# Substitutions in an antibody Fv against SRP19

The target is SRP19 from Gordonia: MIPAYRSSMFTFTRYDPVVLEDLNKKAKKAGLHVADAKKRDLYSIRKVKNGKLVAKNVDADEALRVIKQYK

The starting Fv, with heavy chain (HC) and light chain (LC) each numbered sequentially: VH: QVQLVQSGAEVKKPGASVKVSCKASGYIFRWYYIHWVRQAPGQGLEWMGRINPYNGETKYAPRLQDRVTMTRDTSTSTVYMELSSLRSEDTAVYYCARAQSYSGMRYWGQGTTVTVSS VL: DVVMTQSPLSLPVTLGQPASISCKSSQSLLDSYGDSLLHWFQQRPGQSPRRLIYKASTRSSGVPDRFSGSGSGTDFTLKISRVEAEDVGVYYCMQNIQEPYTFGQGTRLEIK

Predicted starting complex, target first:
């Protein structure tokens, strides 16, 4: 599936997509993946290797903190 | 801690311009719009506009569009609001605020008093 | 522009009693996700505004649970279950469904 395609069909985002791109650049180094949550302005973070949830419904500031503290 | 620190109070004459700064810290500057909101003495809040710090794109309230300019400096994490052709009714406290796109302005600067008097 | 109308504009309240503030918008604030883009702010005397409630009913971090928001679409309410001395100030609703963003006129809460 293409989650970004589905997201663009339902919402007009006011953020430049650079937030998610920046978060994932950092998350990749920690073995994590960041996606938009079902709630606007929020994100989810999962382990790349098994998809297990590390953080749910966190804003960008919190997501960055979680990634930096991981491992 | 997210912080927005604004420049100091200004006293101006009608017809002049004022430029207020708002220095952001404690977060990734390019991630969030900065909005400007003003409040005349004893009055309510008026949205003036906002800037996207990543690309510099702006949107202004129509009532102010011909007189307001917002810019940013990414190297210092600072936004600027300039209001030209000042009138006495522009006397107000000017706030910068960081907003989440769908959740309003969570963080506010301390305010900058601008007094316009002849 | 979306017009935001608050009532009352002045609200004297006895300490420990409830308070209720109405905000009505000239058009629906409901977005395509089902969220109402209506936010409440408190401004204590001499201070910057502080966000209390966002998306009609979600309390901001650090805001006491005596504050609650409700409503959807065009009719919204902020409630304080038991007013405390620190609650003195002016309360504003704001919409951000469309630009320009607009505020209600404000409701001044005072202890009588």
């Amino acid at each position: 599936m293409i989650p970004a395609y589905r997201s663009s069909m339902f919402t007009f985002t006011r953020y430049d997509p650079v937030v998610l791109e920046d978060l994932n650049k950092k998350a990749k180094k920690a073995g994590l993946h960041v996606a938009d949550a079902k709630k606007r302005d929020l994100y989810s973070i999962r382990k790349v290797k098994n998809g297990k949830l590390v953080a749910k419904n966190v804003d960008a500031d919190e997501a960055l903190r979680v990634i930096k503290q991981y491992k | 801690q997210v912080q927005l620190v604004q420049s100091g109070a200004e006293v101006k004459k009608p017809g002049a311009s004022v430029k207020v700064s708002c220095k952001a810290s404690g977060y990734i500057f390019r991630w969030y719009y900065i909005h400007w909101v003003r409040q005349a003495p004893g009055q309510g809040l008026e949205w003036m506009g906002r800037i996207n710090p990543y690309n510099g794109e702006t949107k202004y309230a129509p009532r102010l569009q011909d007189r307001v300019t917002m810019t940013r400096d990414t190297s210092t994490s600072t936004v600027y609001m300039e209001l030209s052709s000042l009138r006495s009714e522009d006397t107000a406290v000017y706030y910068c605020a960081r907003a989440q796109s769908y959740s309003g302005m969570r963080y506010w600067g301390q305010g900058t008093t601008v007094t316009v008097s002849s | 522009d979306v017009v935001m109308t608050q009532s009352p504009l002045s609200l004297p309240v006895t300490l420990g009693q409830p308070a209720s503030i109405s905000c009505k918008s000239s058009q629906s604030l409901l977005d395509s996700y089902g969220d109402s883009l209506l936010h409440w702010f408190q401004q204590r005397p001499g201070q910057s505004p502080r966000r209390l409630i966002y998306k009609a009913s979600t309390r901001s971090s650090g805001v006491p649970d005596r504050f609650s928001g409700s409503g959807s679409g065009t009719d919204f309410t902020l409630k304080i279950s038991r007013v405390e001395a620190e609650d003195v100030g002016v309360y504003y609703c704001m919409q951000n469904i469309q630009e320009p963003y607009t505020f209600g006129q404000g409701t001044r809460l005072e202890i009588k």

Every structure here is a prediction, and every binding outcome is inferred from those structures rather than measured.

## 1. LC Y33R

What happens when LC Y33R replaces an aromatic ring in CDR-L1 with a positive charge? Predicted affinity is higher, and this variant becomes the parent sequence.

The tyrosine rests against target R40. Arginine keeps that contact and adds a hydrogen bond to the backbone of target K38, which plausibly outweighs the cost of bringing like charges together.

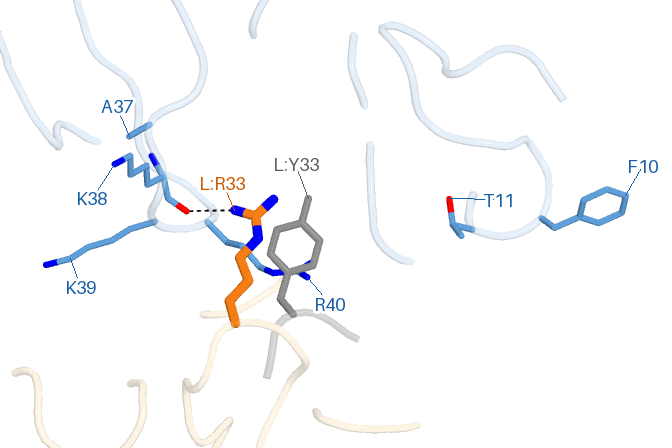
LC Y33R near target K38, K39 and R40, with the old side chain gray, the new one orange and target residues blue. Dashes in these pictures mark polar contacts in a single prediction; the description keeps to bonds found in a majority of the models.

## 2. HC Y27R + Y54D

How does HC Y27R + Y54D fare, with charges replacing tyrosines in CDR-H1 and CDR-H2? Computed binding goes down sharply, so the parent sequence stays.

HC Y27 only grazes target D61, whereas arginine sits near the like charge of target K26. HC Y54 lies against target V18, a nonpolar side chain that aspartate hardly reaches. The pose shifts, and HC R98 loses its salt bridge to target D61, although HC R106 gains one. Either substitution could be responsible.

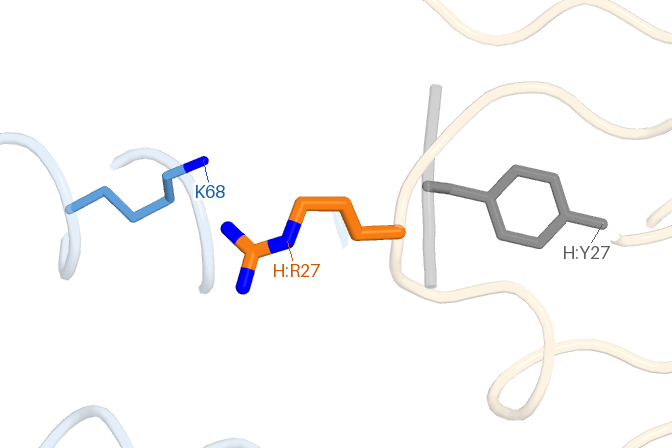
HC Y27R with target K68, the old binder laid onto the new pose.

## 3. HC Y32V + N52Y

What if HC Y32V + N52Y shrinks a CDR-H1 side chain and enlarges one in CDR-H2? The result is a large predicted loss, and neither is kept.

In the parent sequence, HC Y32 touches and hydrogen-bonds to target D61, while HC N52 skims target D16. Valine has no hydroxyl for that bond, but the variant cannot be placed reliably on the target, so any explanation is tentative.

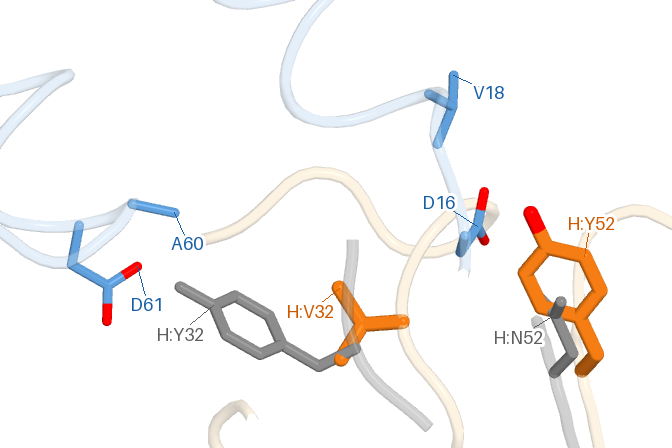
HC Y32V + N52Y laid onto the earlier pose, with target D16, V18, A60 and D61.

## 4. LC N96R

What does a longer, charged side chain do in CDR-L3, as in LC N96R? It is expected to hurt binding and is dropped.

The backbone of LC N96 hydrogen-bonds to target R14, while arginine finds no lasting contact. The binder shifts, separating HC S101 from target R14 and breaking the hydrogen bond from HC Y102 to target R40. Bulk and positive charge may both be unwelcome beside target R14.

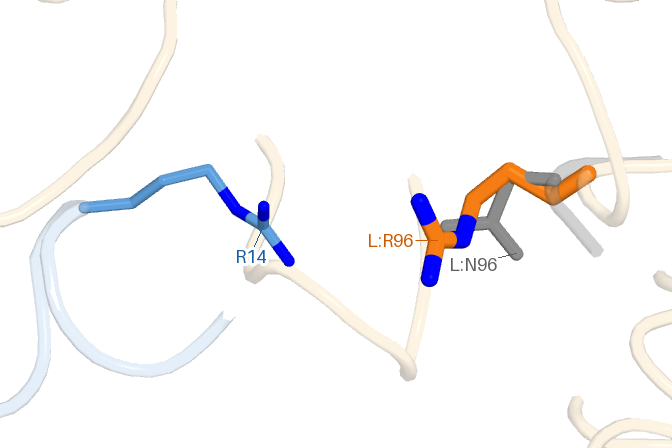
LC N96R with target R14.

## 5. HC S103W

How does CDR-H3 respond to the large ring of HC S103W? Predicted affinity is far lower, so serine stays.

Its hydrogen bond to target D41 gives way to nonpolar contact with target L42. In the shifted pose, HC Y102 meets target F12, but both it and HC S101 come away from target R14. A small hydroxyl seems to suit this spot beside a carboxylate better.

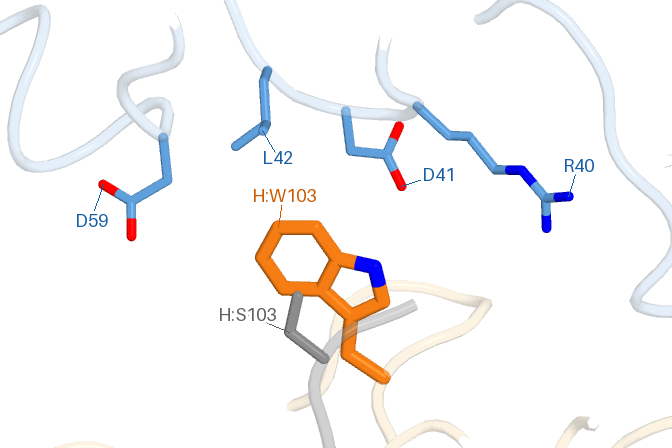
HC S103W with target R40, D41, L42 and D59.

## 6. HC W31R + Y32L

What follows when HC W31R + Y32L replaces neighboring aromatics in CDR-H1? Computed binding falls steeply, and the pair is discarded.

HC W31 lies against target V19, D22, L23, A60 and L64, a mostly hydrophobic helical surface, and hydrogen-bonds to that aspartate. Arginine is probably a poor match there, and leucine cannot reproduce the bond from HC Y32 to target D61. The variant has no dependable pose, however, and the two effects cannot be separated.

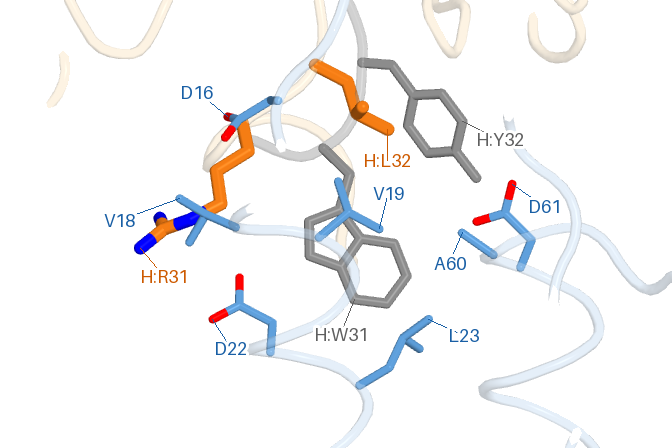
HC W31R + Y32L with target V19, D22, L23, A60 and D61.

## 7. HC Y102Q

Can an amide stand in for a CDR-H3 ring, as in HC Y102Q? The answer is a predicted loss, and tyrosine remains.

Glutamine preserves the hydrogen bonds to target R40 and D41 but gives up the ring's packing against target R14 and D41. As the pose moves, the backbones of HC S101 and LC N96 also release target R14. The broad ring may help seat that arginine for its other partners.

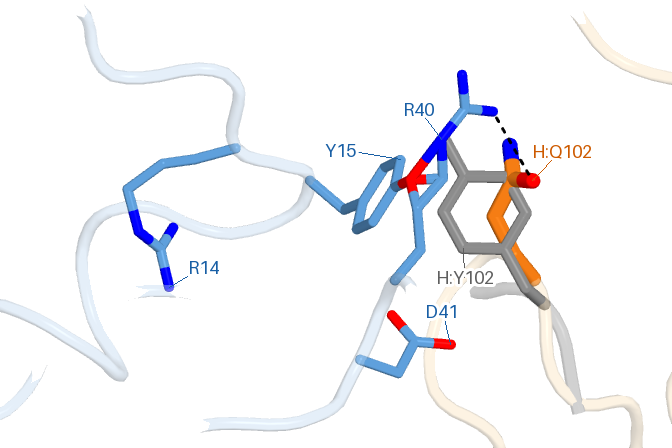
HC Y102Q with target R14, Y15, R40 and D41.

## 8. HC S101G

What about removing the adjacent side chain with HC S101G? Computed binding goes down, leaving the parent sequence in place.

Serine nestles against target R14 and hydrogen-bonds to it through both backbone and hydroxyl. Glycine merely brushes target D41, and the backbones of LC N96 and I97 lose their bonds to target R14 too. Lost packing, a missing hydroxyl or a more flexible loop could each explain this.

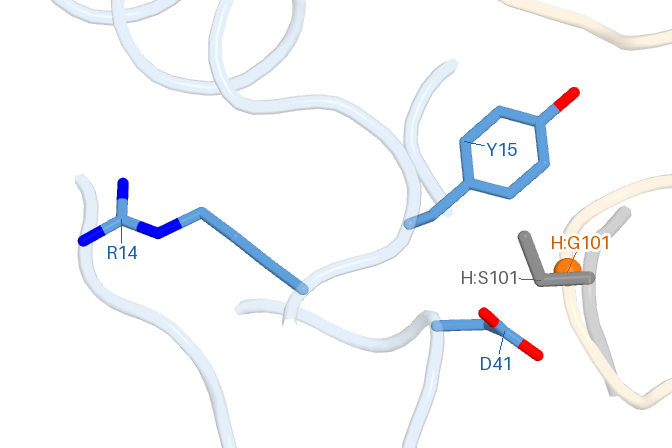
HC S101G with target R14, Y15 and D41.

## 9. HC S103R

How does HC S103R, a positive charge near the target's aspartates, work out? It is expected to hurt binding badly and is not adopted.

Serine's hydrogen bond to target D41 disappears, and arginine only grazes target L42 and D59, forming no salt bridge. The pose shifts, costing HC Q100 and Y102 contacts with target D41, and HC S101 its backbone bond to target R14. Taken with tryptophan, this suggests the position has little room.

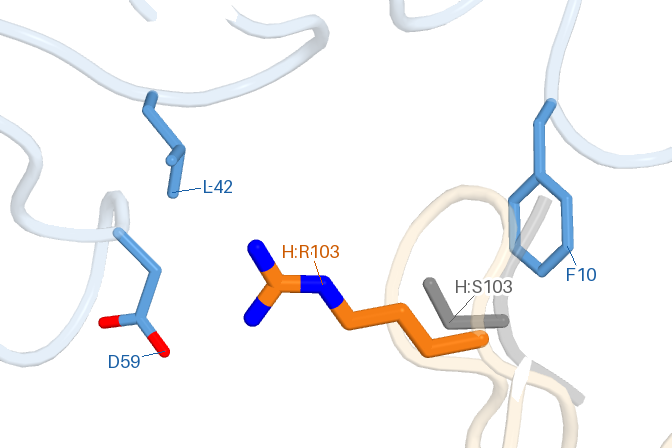
HC S103R with target F10, L42 and D59, the old binder laid onto the new pose.

## 10. HC S101A

What if only the hydroxyl goes, with HC S101A? Predicted affinity is about the same, and serine is retained.

Alanine loses the side-chain hydrogen bond to the backbone of target R14, yet keeps its own backbone bond and its packing with that residue. The hydroxyl therefore looks dispensable, and glycine's predicted loss more likely reflects missing packing or added flexibility.

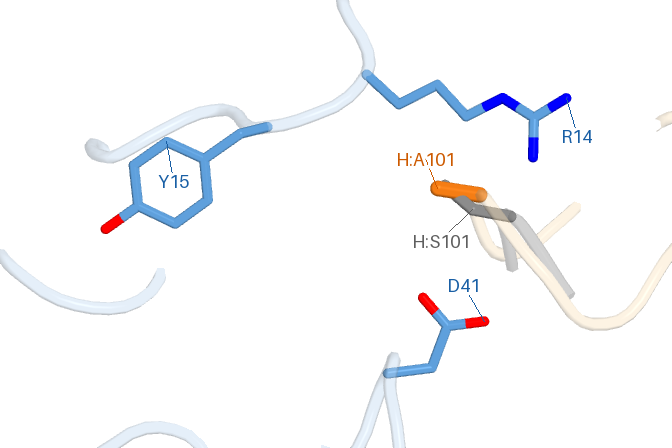
HC S101A with target R14, Y15 and D41.

## 11. LC R33E

Which way does a charge reversal in CDR-L1, LC R33E, move things? Computed binding goes down, so arginine stays.

Glutamate might seem a natural partner for target R40, but in the shifted pose it only leans against it, without a salt bridge. Like the original tyrosine, it lacks the hydrogen bond to the backbone of target K38, which supports that bond as the source of arginine's advantage.

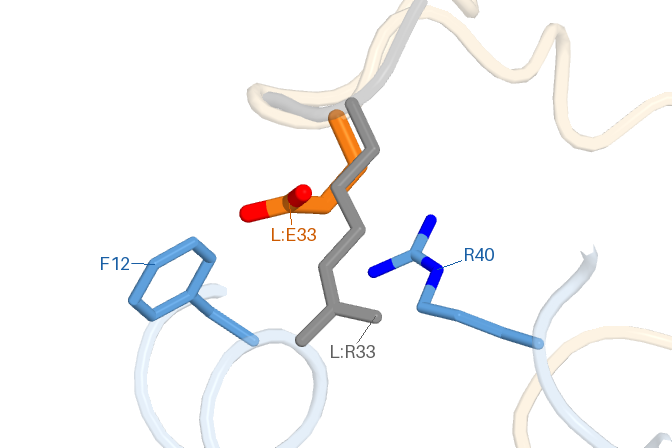
LC R33E with target F12 and R40, the old binder laid onto the new pose.

## 12. HC Q100F

What comes of adding a hydrophobic ring to CDR-H3 with HC Q100F? Predicted affinity is lower, and glutamine is kept.

Both side chains touch target D41, and phenylalanine also reaches target V19, so the contacts do not explain the result. One possibility is that covering a carboxylate with a nonpolar ring costs more than the extra contact returns.

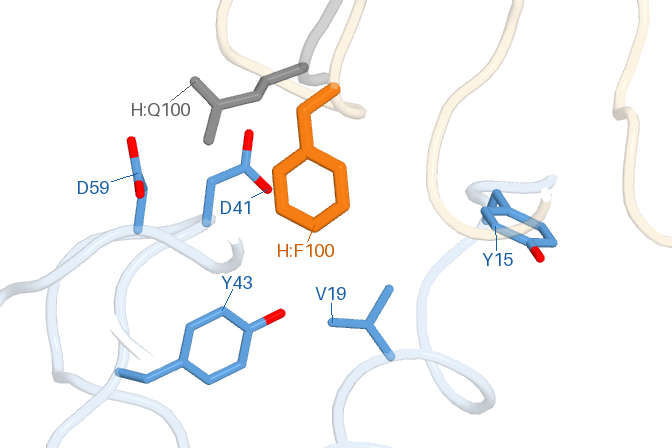
HC Q100F with target Y15, V19, D41, Y43 and D59.

## 13. HC P53T + LC S32D

And HC P53T + LC S32D, which replaces a CDR-H2 proline and adds an acid to CDR-L1? It brings a large predicted gain, and both substitutions enter the parent sequence.

At LC position 32, a hydrogen bond to target R40 becomes a salt bridge. LC D35 also gains a bridge to target K39, while LC D31 loses its bridge to target R40 and HC Y32 its packing against target D61. Better charge pairing with this basic loop is a plausible cause. HC position 53 has no steady contact before or after, but it could alter its loop's shape, so neither substitution can take sole credit.

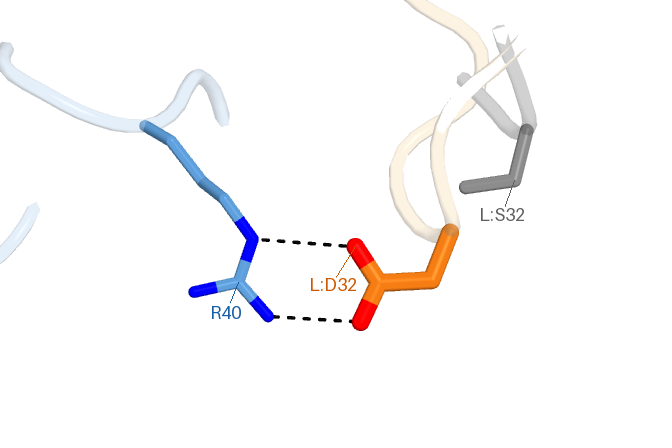
LC S32D with target R40.

## 14. HC Y102R + LC D32S

Where does HC Y102R + LC D32S lead, with arginine in CDR-H3 and serine back in CDR-L1? Predicted affinity is much lower, and the parent sequence stands.

The arginine loses tyrosine's contact with target R14 and its hydrogen bond to target R40, placing a like charge there instead. Serine reduces its position's salt bridge with target R40 to a hydrogen bond. The pose shifts, and although LC D31 regains its bridge, LC links to target R14, K38 and K39 break. Both substitutions may contribute.

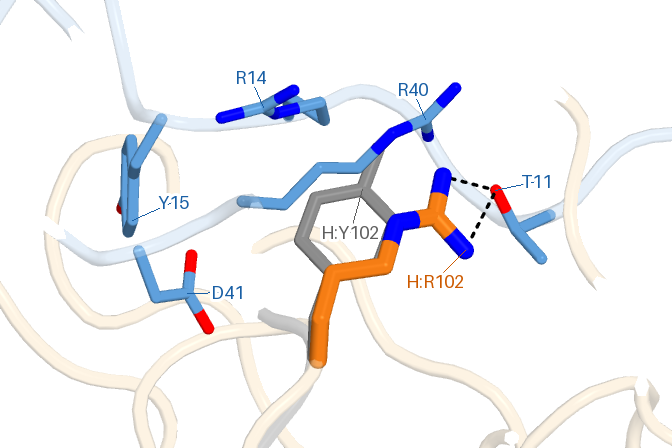
HC Y102R with target R14, Y15, R40 and D41.

## 15. LC I97Q

What is the effect of making a CDR-L3 side chain polar with LC I97Q? Computed binding is essentially unchanged, so isoleucine stays.

Isoleucine lightly brushes target F12 and R14, while glutamine hydrogen-bonds to target R14 through its backbone. That bond does not use the new amide, which may be why the substitution matters little.

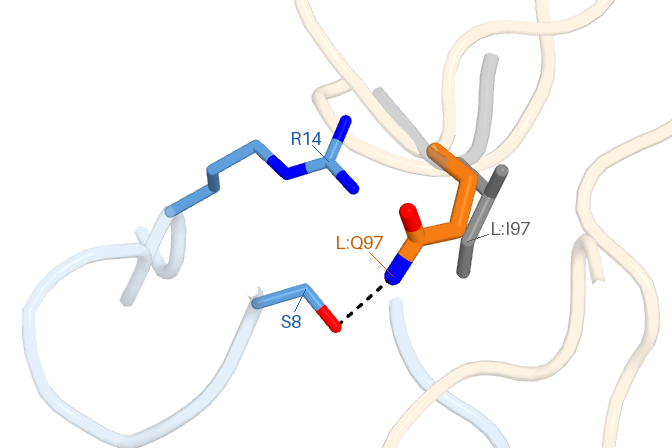
LC I97Q with target S8 and R14.

## 16. LC D32W + I97M

How does LC D32W + I97M fare, with tryptophan in CDR-L1 and methionine in CDR-L3? It gives a large predicted loss and is set aside.

Tryptophan lies against target R40 in place of aspartate's salt bridge. LC D31 bridges to that arginine instead, and LC D35 exchanges its bridge with target K39 for a hydrogen bond to the backbone of target R40. Methionine, like isoleucine, scarcely meets target R14. The contacts point toward the lost acid, though no variant isolates it.

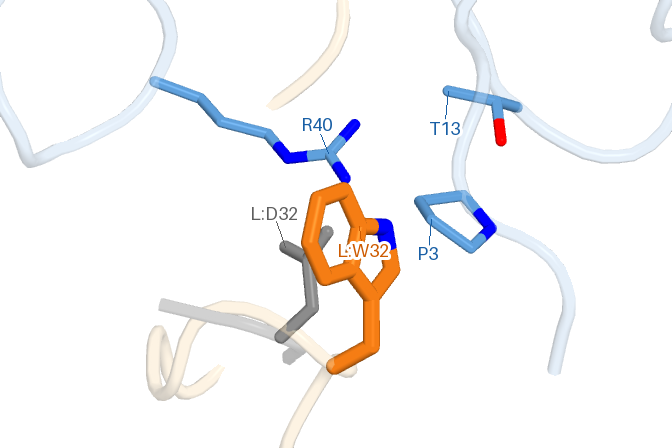
LC D32W with target P3, T13 and R40.

## The resulting design

The best design overall carries HC P53T + LC S32D + LC Y33R, and its predicted affinity is far higher than that of the starting Fv.

Its sequence is: VH: QVQLVQSGAEVKKPGASVKVSCKASGYIFRWYYIHWVRQAPGQGLEWMGRINTYNGETKYAPRLQDRVTMTRDTSTSTVYMELSSLRSEDTAVYYCARAQSYSGMRYWGQGTTVTVSS VL: DVVMTQSPLSLPVTLGQPASISCKSSQSLLDDRGDSLLHWFQQRPGQSPRRLIYKASTRSSGVPDRFSGSGSGTDFTLKISRVEAEDVGVYYCMQNIQEPYTFGQGTRLEIK

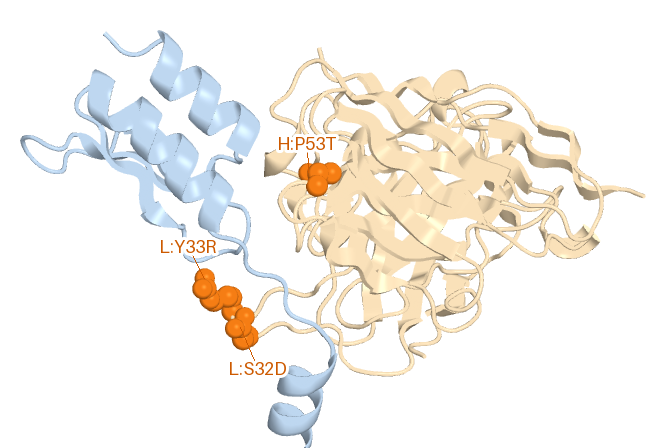
The whole final complex, with the target pale blue, the binder pale orange and side chains that differ from the start as orange spheres.

What, then, does this target want from a binder? On its helices, the confidently modelled interface has HC W31 covering the hydrophobic patch, HC Y54 against target V18 and HC Y32 bonded to target D61. The predictions favor keeping these aromatics, although each is changed only within a pair. Nearby acids meet arginines, with HC R30 at target D22 and HC R98 and R106 at target D61.

Around target R14 and D41, the predictions favor a close fit rich in backbone hydrogen bonds: glutamine at HC 100, serine or alanine at HC 101, tyrosine at HC 102, serine at HC 103 and asparagine at LC 96. Along the target's basic K38 to R40 loop, they favor an arginine at LC 33 that reaches the backbone, and an aspartate at LC 32, introduced together with HC T53, while LC D35 pairs with target K39.

They argue against bulk at HC 103, glycine at HC 101, phenylalanine at HC 100 and arginine at LC 96. They also argue against choosing by charge alone, since neither glutamate at LC 33 nor arginine at HC 103 forms a salt bridge with the opposite charge nearby.